User: Which surface of the target does this nanobody cover? The target is Mb2274c, an uncharacterized HTH-type transcriptional regulator from Mycobacterium bovis.

Target sequence: MLSMSNDRADTGGRILRAAASCVVDYGVDRVTLAEIARRAGVSRPTVYRRWPDTRSIMASMLTSHIAAVLREVPLDGDDREALVKQIVAVADRLRGDDLIMSVMHSELARVYITERLGTSQQVLIEGLAARLTVAQRSGSVRSGDARRLATMVLLIAQSTIQSADIVDSILDSAALATELTHALNGYLC

Starting nanobody: QLQLVESGGGLVQAGGSMRLSCAASRNINGYEMGWHRQAPGKQRELVAKIVVGYTNYADSVKGRFTISRDNTKNTVYLQMNSLKVEDTAVYYCAAWELFSGEDYWGQGTQVTVSS

A model of the two together, with the target as the first chain:
């Protein structure tokens, strides 16, 4: 789906890329619809028709960006270990991602993420629960409510992204990936 | 795996309306869903996509087409209004699974807009 280019025919994609550029350059708290429109090469009403406010643009941008990162870290297998390896690799990528880190550390985006990432988190939870259910059929993931398991995995992984800097002296990047691997495998075993 | 079946295509006069449906064989949460089209001699192009409340449209269809979903029926719709001859194409439903990265495509449904 996302394997097909849509740059020429997708004004929405241009707007979301412009929004990401603005966030990287100015920080999420200083991004305006006017500057997004200018960078996307469209009018402000064009942006507003698709997204009524900057919060909805940011939610779409984050969802699209995380989907792109998932595309770059393919799942290699159907079992617990394959899924954990993918999740750890995605978390590692996100910790090094200027856009994600700018959003995660802003005060406004923290509030915004709660309201809109409830939607984005829902997508991630449902997708992850589907893969956990596959792994449960083979016995590599313990029995239980796959949505509850997925939710907990999301919260654990998210905290290692959000709070990596404050624990760096104890858990550097490599150590954090190792410990997250242990935590997720232990929890899902 | 996920199976996608399109319906609702056919012949319509310019200025008319048509709704396409895409029935999925299972729950569509966790997927980015979309409609693509391919006119004769053209590359397949994205028309619209939806992921949990967020929608994007090609410029050529904005304001005329609406993508939506019904979770209780595992179905995605494309409402097409104010149809033009240049909207004539085979329309494909497509899904991208977020974690596996796998693409799923329907067989397509023909939409023909006559002047």

Expert: The site is mostly helical, with a few loop residues, and mixes nonpolar side chains with polar and charged ones. Every structure and every effect on binding described here is computed, not measured. The starting nanobody has no reliable pose on the target. Residues are numbered sequentially along each chain, and each round is compared with the template, the best design so far.

User: What do E97L and S100G do together in the binder's CDR3?

Expert: Predicted binding is improved, and this variant becomes the template. A defined pose emerges, with L97 against target G127 and A130, and G100 just grazing target L75 and R131. Leucine plausibly suits its small nonpolar patch better than a charged glutamate, but this round cannot divide the credit.

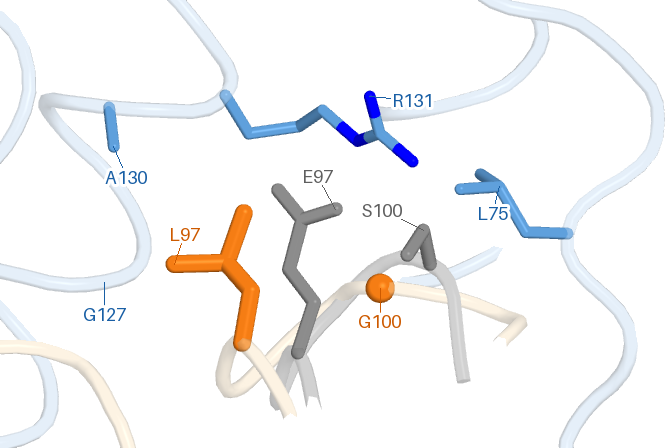
E97L and S100G with target L75, G127, A130 and R131, showing old side chains in gray, new ones in orange and target residues in blue. Throughout, dashed lines are the polar contacts of just the one model drawn; the text counts only contacts that most of the models share.

User: What about N29Y in CDR1 with K49Y in CDR2?

Expert: The pair ranks lower. In the template, N29 rests against target E126, while K49 has no consistent partner. With both tyrosines, the binder cannot be placed reliably, so the contacts do not reveal which substitution is responsible.

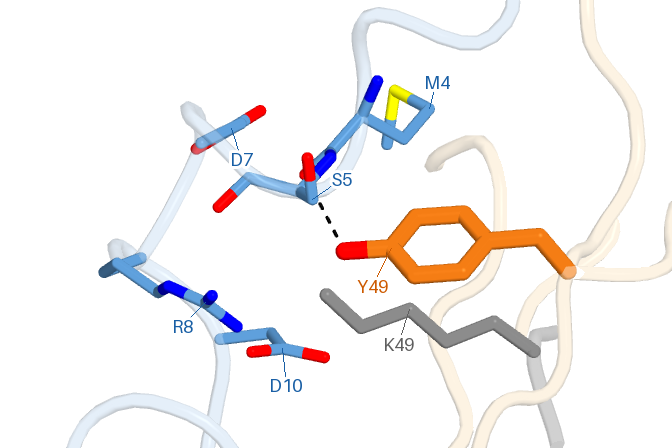
K49Y with target M4, S5, D7, R8 and D10.

User: How does G100W fare in CDR3?

Expert: It is predicted to be harmful, so G100 stays. Glycine only brushes target L75 and R131, and with tryptophan the pose becomes uncertain. There may be too little room for an indole ring, or the loop may need glycine's backbone freedom.

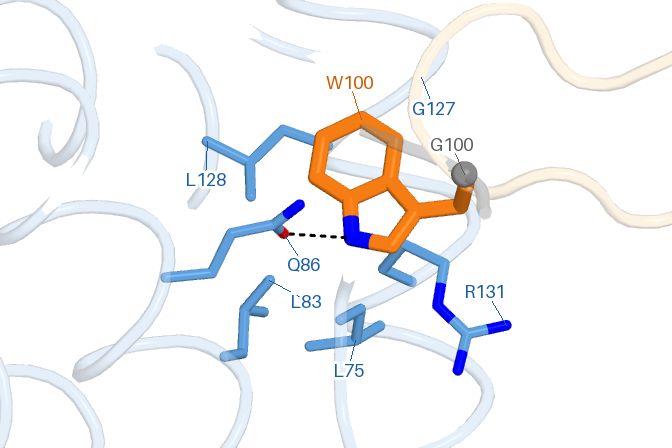
G100W with target L75, L83, Q86, G127, L128 and R131.

User: And L97K with L98P, in the same loop?

Expert: The modelled interaction gets weaker. The template's L97 lies on target G127 and A130, and its L98 on target A67 and V123. The variant has no dependable pose. Lysine brings charge to a nonpolar contact and proline restricts the backbone, so either could be the cause.

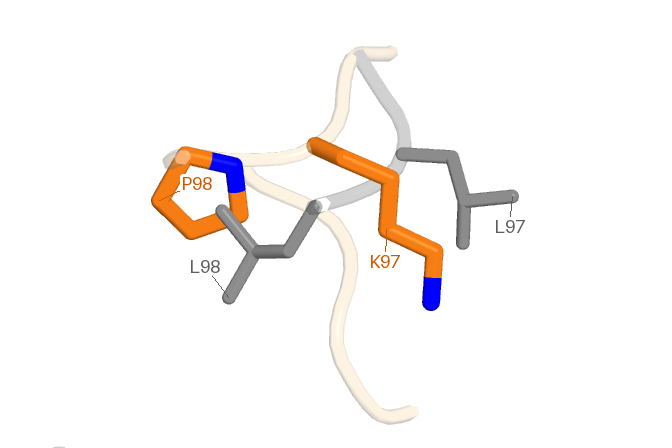
L97K and L98P, with the old binder laid onto the new pose and no target residue near enough to draw.

User: What happens with R26Y in CDR1 and L98N in CDR3?

Expert: Predicted binding is reduced. Binder R26 sits near the similarly charged target R137, so replacing it might ease repulsion, yet no clear pose remains. Polar asparagine may be a poor replacement for leucine against target A67 and V123, although its effect is not isolated.

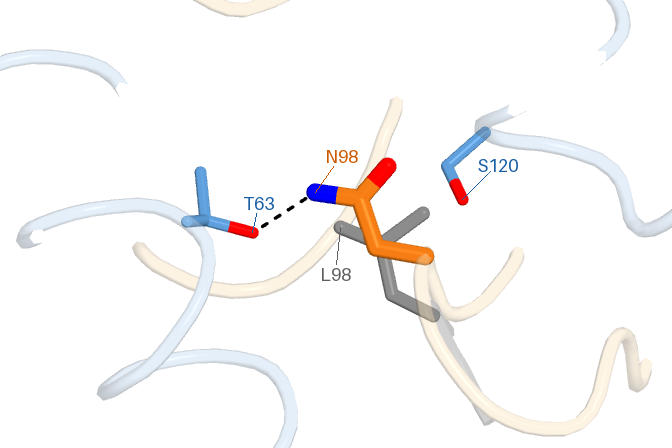
L98N with target T63 and S120, the old binder overlaid on the new pose.

User: What does F99I do in CDR3?

Expert: This substitution ranks lower. F99 nestles among target L70, I87, L124, G127 and L128, and with isoleucine the binder's placement is unresolved. Hydrophobicity alone seems insufficient here: a smaller, branched side chain probably cannot fill the space as the flat ring does.

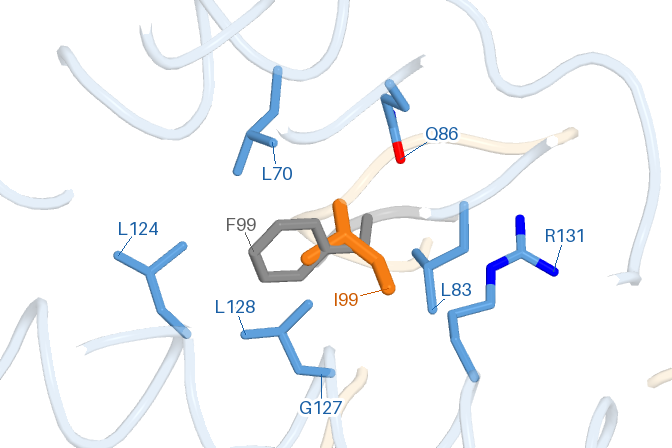
F99I with target L70, L83, Q86, L124, G127, L128 and R131.

User: How about W96E and L97K, also in CDR3?

Expert: Together they are predicted to be harmful. In the template, W96 leans on target L70 and R71, and L97 on target G127 and A130. The variant lacks a trustworthy pose, perhaps because charged groups are costly to bury against these largely nonpolar partners.

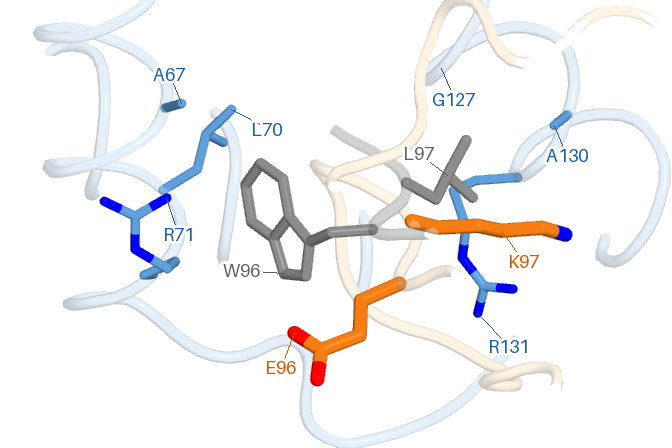
W96E and L97K with target A67, L70, R71, G127, A130 and R131.

User: What if G100S restores the starting serine?

Expert: The modelled interaction weakens. Glycine's contact with target L75 and R131 is slight, yet serine leaves the pose undefined even with L97 present. This isolates a contribution from S100G in the first round. Since tryptophan also ranks lower, the position probably needs minimal bulk or a backbone shape that glycine adopts easily.

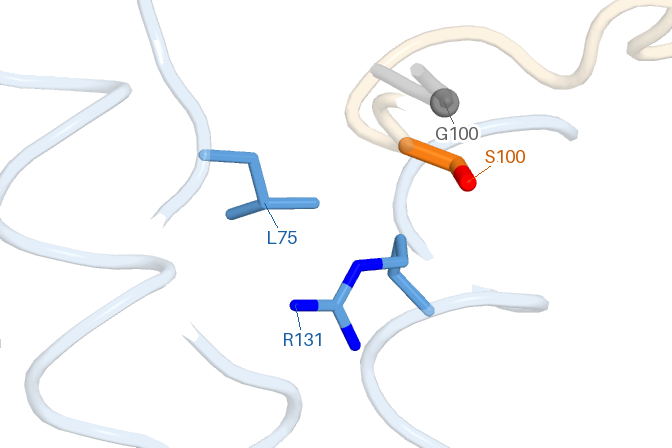
G100S with target L75 and R131.

User: What is the effect of N56Y in CDR2?

Expert: Predicted binding is reduced, leaving the first round's design as the template. There, N56 forms a hydrogen bond with target D10, whereas the tyrosine variant has no settled placement. The much longer side chain may be unable to reproduce that close polar contact.

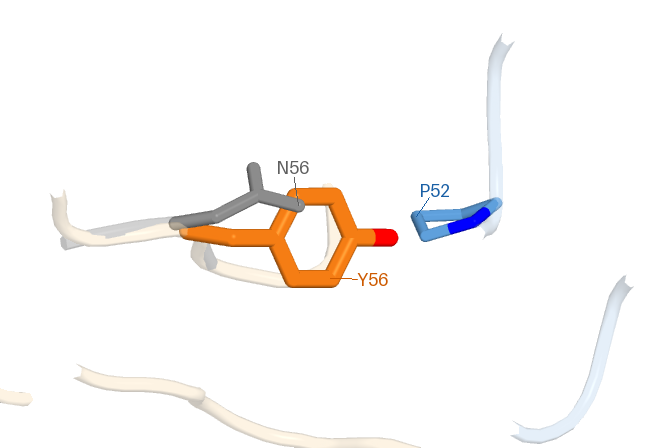
N56Y with target P52, the old binder superimposed on the new pose.

User: Where does V52Q in CDR2 with L97Y in CDR3 rank?

Expert: It ranks lower than the template, in which V52 sits against target V123 and L97 against target G127 and A130. No convincing pose survives the change. Glutamine may be too polar for its valine neighbor, or tyrosine too bulky to lie so close to the helix, but the two effects cannot be separated.

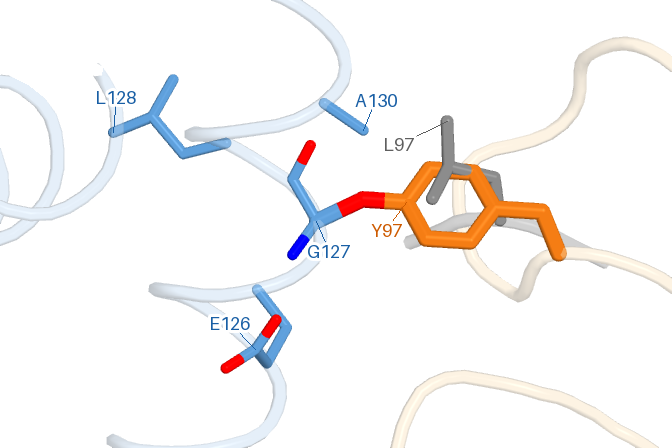
L97Y with target E126, G127, L128 and A130.

User: And G53D in CDR2?

Expert: It is predicted to be helpful and joins the template. Glycine has no lasting target contact, while D53 lies against target W51, and binder V51 gains a contact with target A67. The benefit may come from this added packing, as no salt bridge appears for the aspartate.

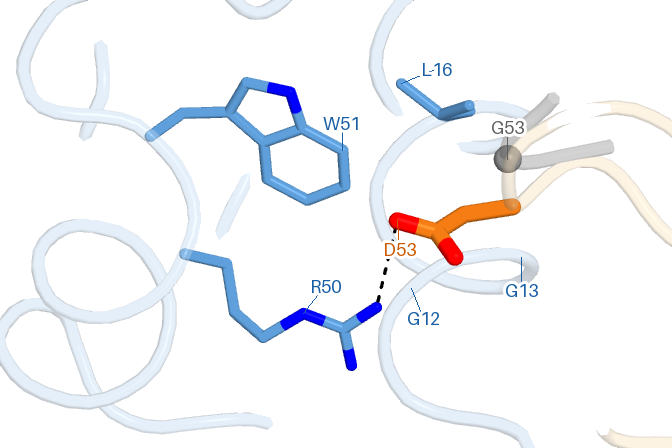
G53D with target G12, G13, L16, R50 and W51, the old binder laid onto the new pose.

User: What comes of N56D in CDR2 with G101N in CDR3?

Expert: The pair is probably harmful to predicted binding and is not kept. In the current template N56 has no steady partner, and D56 puts a negative charge near target D10. N101 forms a hydrogen bond to the backbone of target L75, which glycine only skims.

The pose also shifts. Binder E32 trades its salt bridge with target R71 for contacts with target M1 and L2, binder V51 leaves target S64 and A67, and binder R26 approaches target R137. The like charges and lost contacts may outweigh the new hydrogen bonds.

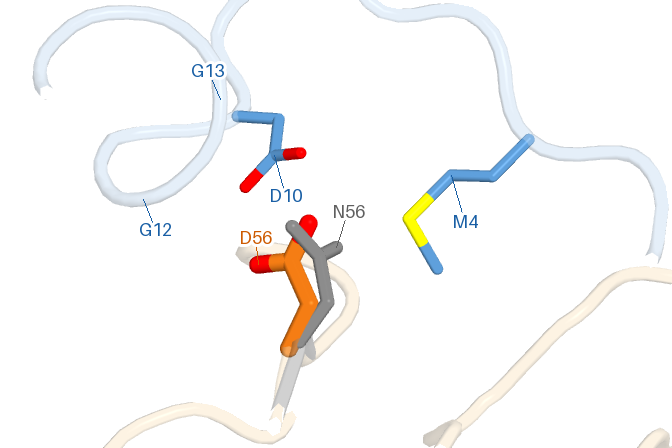
N56D with target M4, D10, G12 and G13, the old binder overlaid on the new pose.

User: How does W96Y compare in CDR3?

Expert: Predicted binding is essentially unchanged, and the template keeps W96. Tryptophan touches target L70 and R71, while tyrosine finds no regular partner. As the pose moves, binder V51 loses target S64 and A67, and binder D53 loses target W51. Meanwhile binder Y31, E45 and L46 meet target A130, L2 and M4, respectively, which may offset the losses.

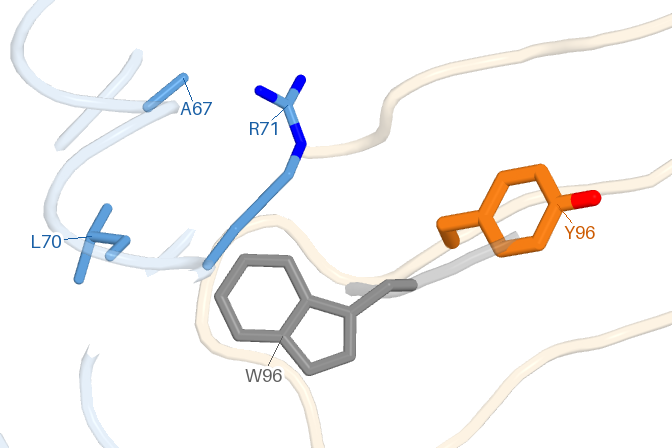
W96Y with target A67, L70 and R71.

User: What does N29L do in CDR1?

Expert: The modelled interaction gets stronger, and the substitution is carried forward. N29 contacts only target E126, whereas L29 also reaches target Q122 and V123. Leucine plausibly suits the valine and the carbon stretches of its polar neighbors.

The pose shifts too: binder D53 meets target S60, binder L98 meets target L70, and binder F99 gains a backbone hydrogen bond to target Q86. Binder V51 loses target S64 and A67, and binder W96 loses target L70, so the effect extends beyond CDR1.

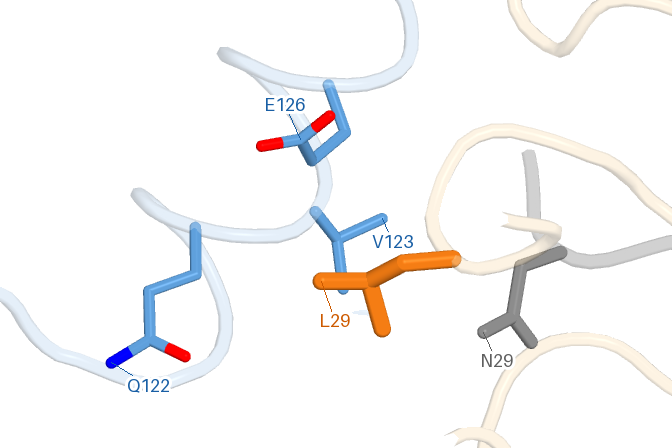
N29L with target Q122, V123 and E126.

User: Which design is best overall?

Expert: The one carrying N29L, G53D, E97L and S100G. It ranks far higher than the start, and its interface is predicted with moderate confidence.

Final nanobody: QLQLVESGGGLVQAGGSMRLSCAASRNILGYEMGWHRQAPGKQRELVAKIVVDYTNYADSVKGRFTISRDNTKNTVYLQMNSLKVEDTAVYYCAAWLLFGGEDYWGQGTQVTVSS

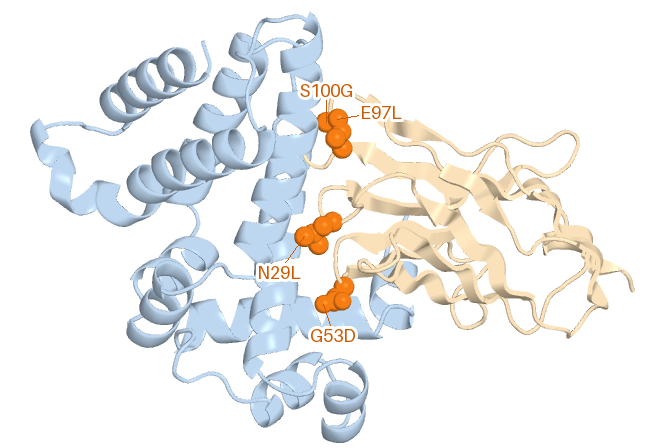
The whole final complex, with the target in pale blue, the binder in pale orange and side chains that differ from the start as orange spheres.

User: What does this target want from a binder?

Expert: The predictions favor a nonpolar stretch in CDR3: an aromatic F99 among target L70, L124, G127, L128 and R131, preceded by L97 on target A130 and L98 on target A67 and L70, and followed by glycine at 100. They also favor leucine at 29, against target Q122, V123 and E126, and aspartate at 53, which ends up hydrogen bonded to target S60.

Around these, binder E32 and E102 form salt bridges with target R71 and R137, respectively, and binder Y54 hydrogen bonds to target R17, though no round tests these positions.

The predictions argue against isoleucine at 99, serine or tryptophan at 100, and tyrosine at 56. Charged or polar replacements and proline within 96 to 98 also look risky, apart from the harmless W96Y, but that evidence comes only from paired substitutions.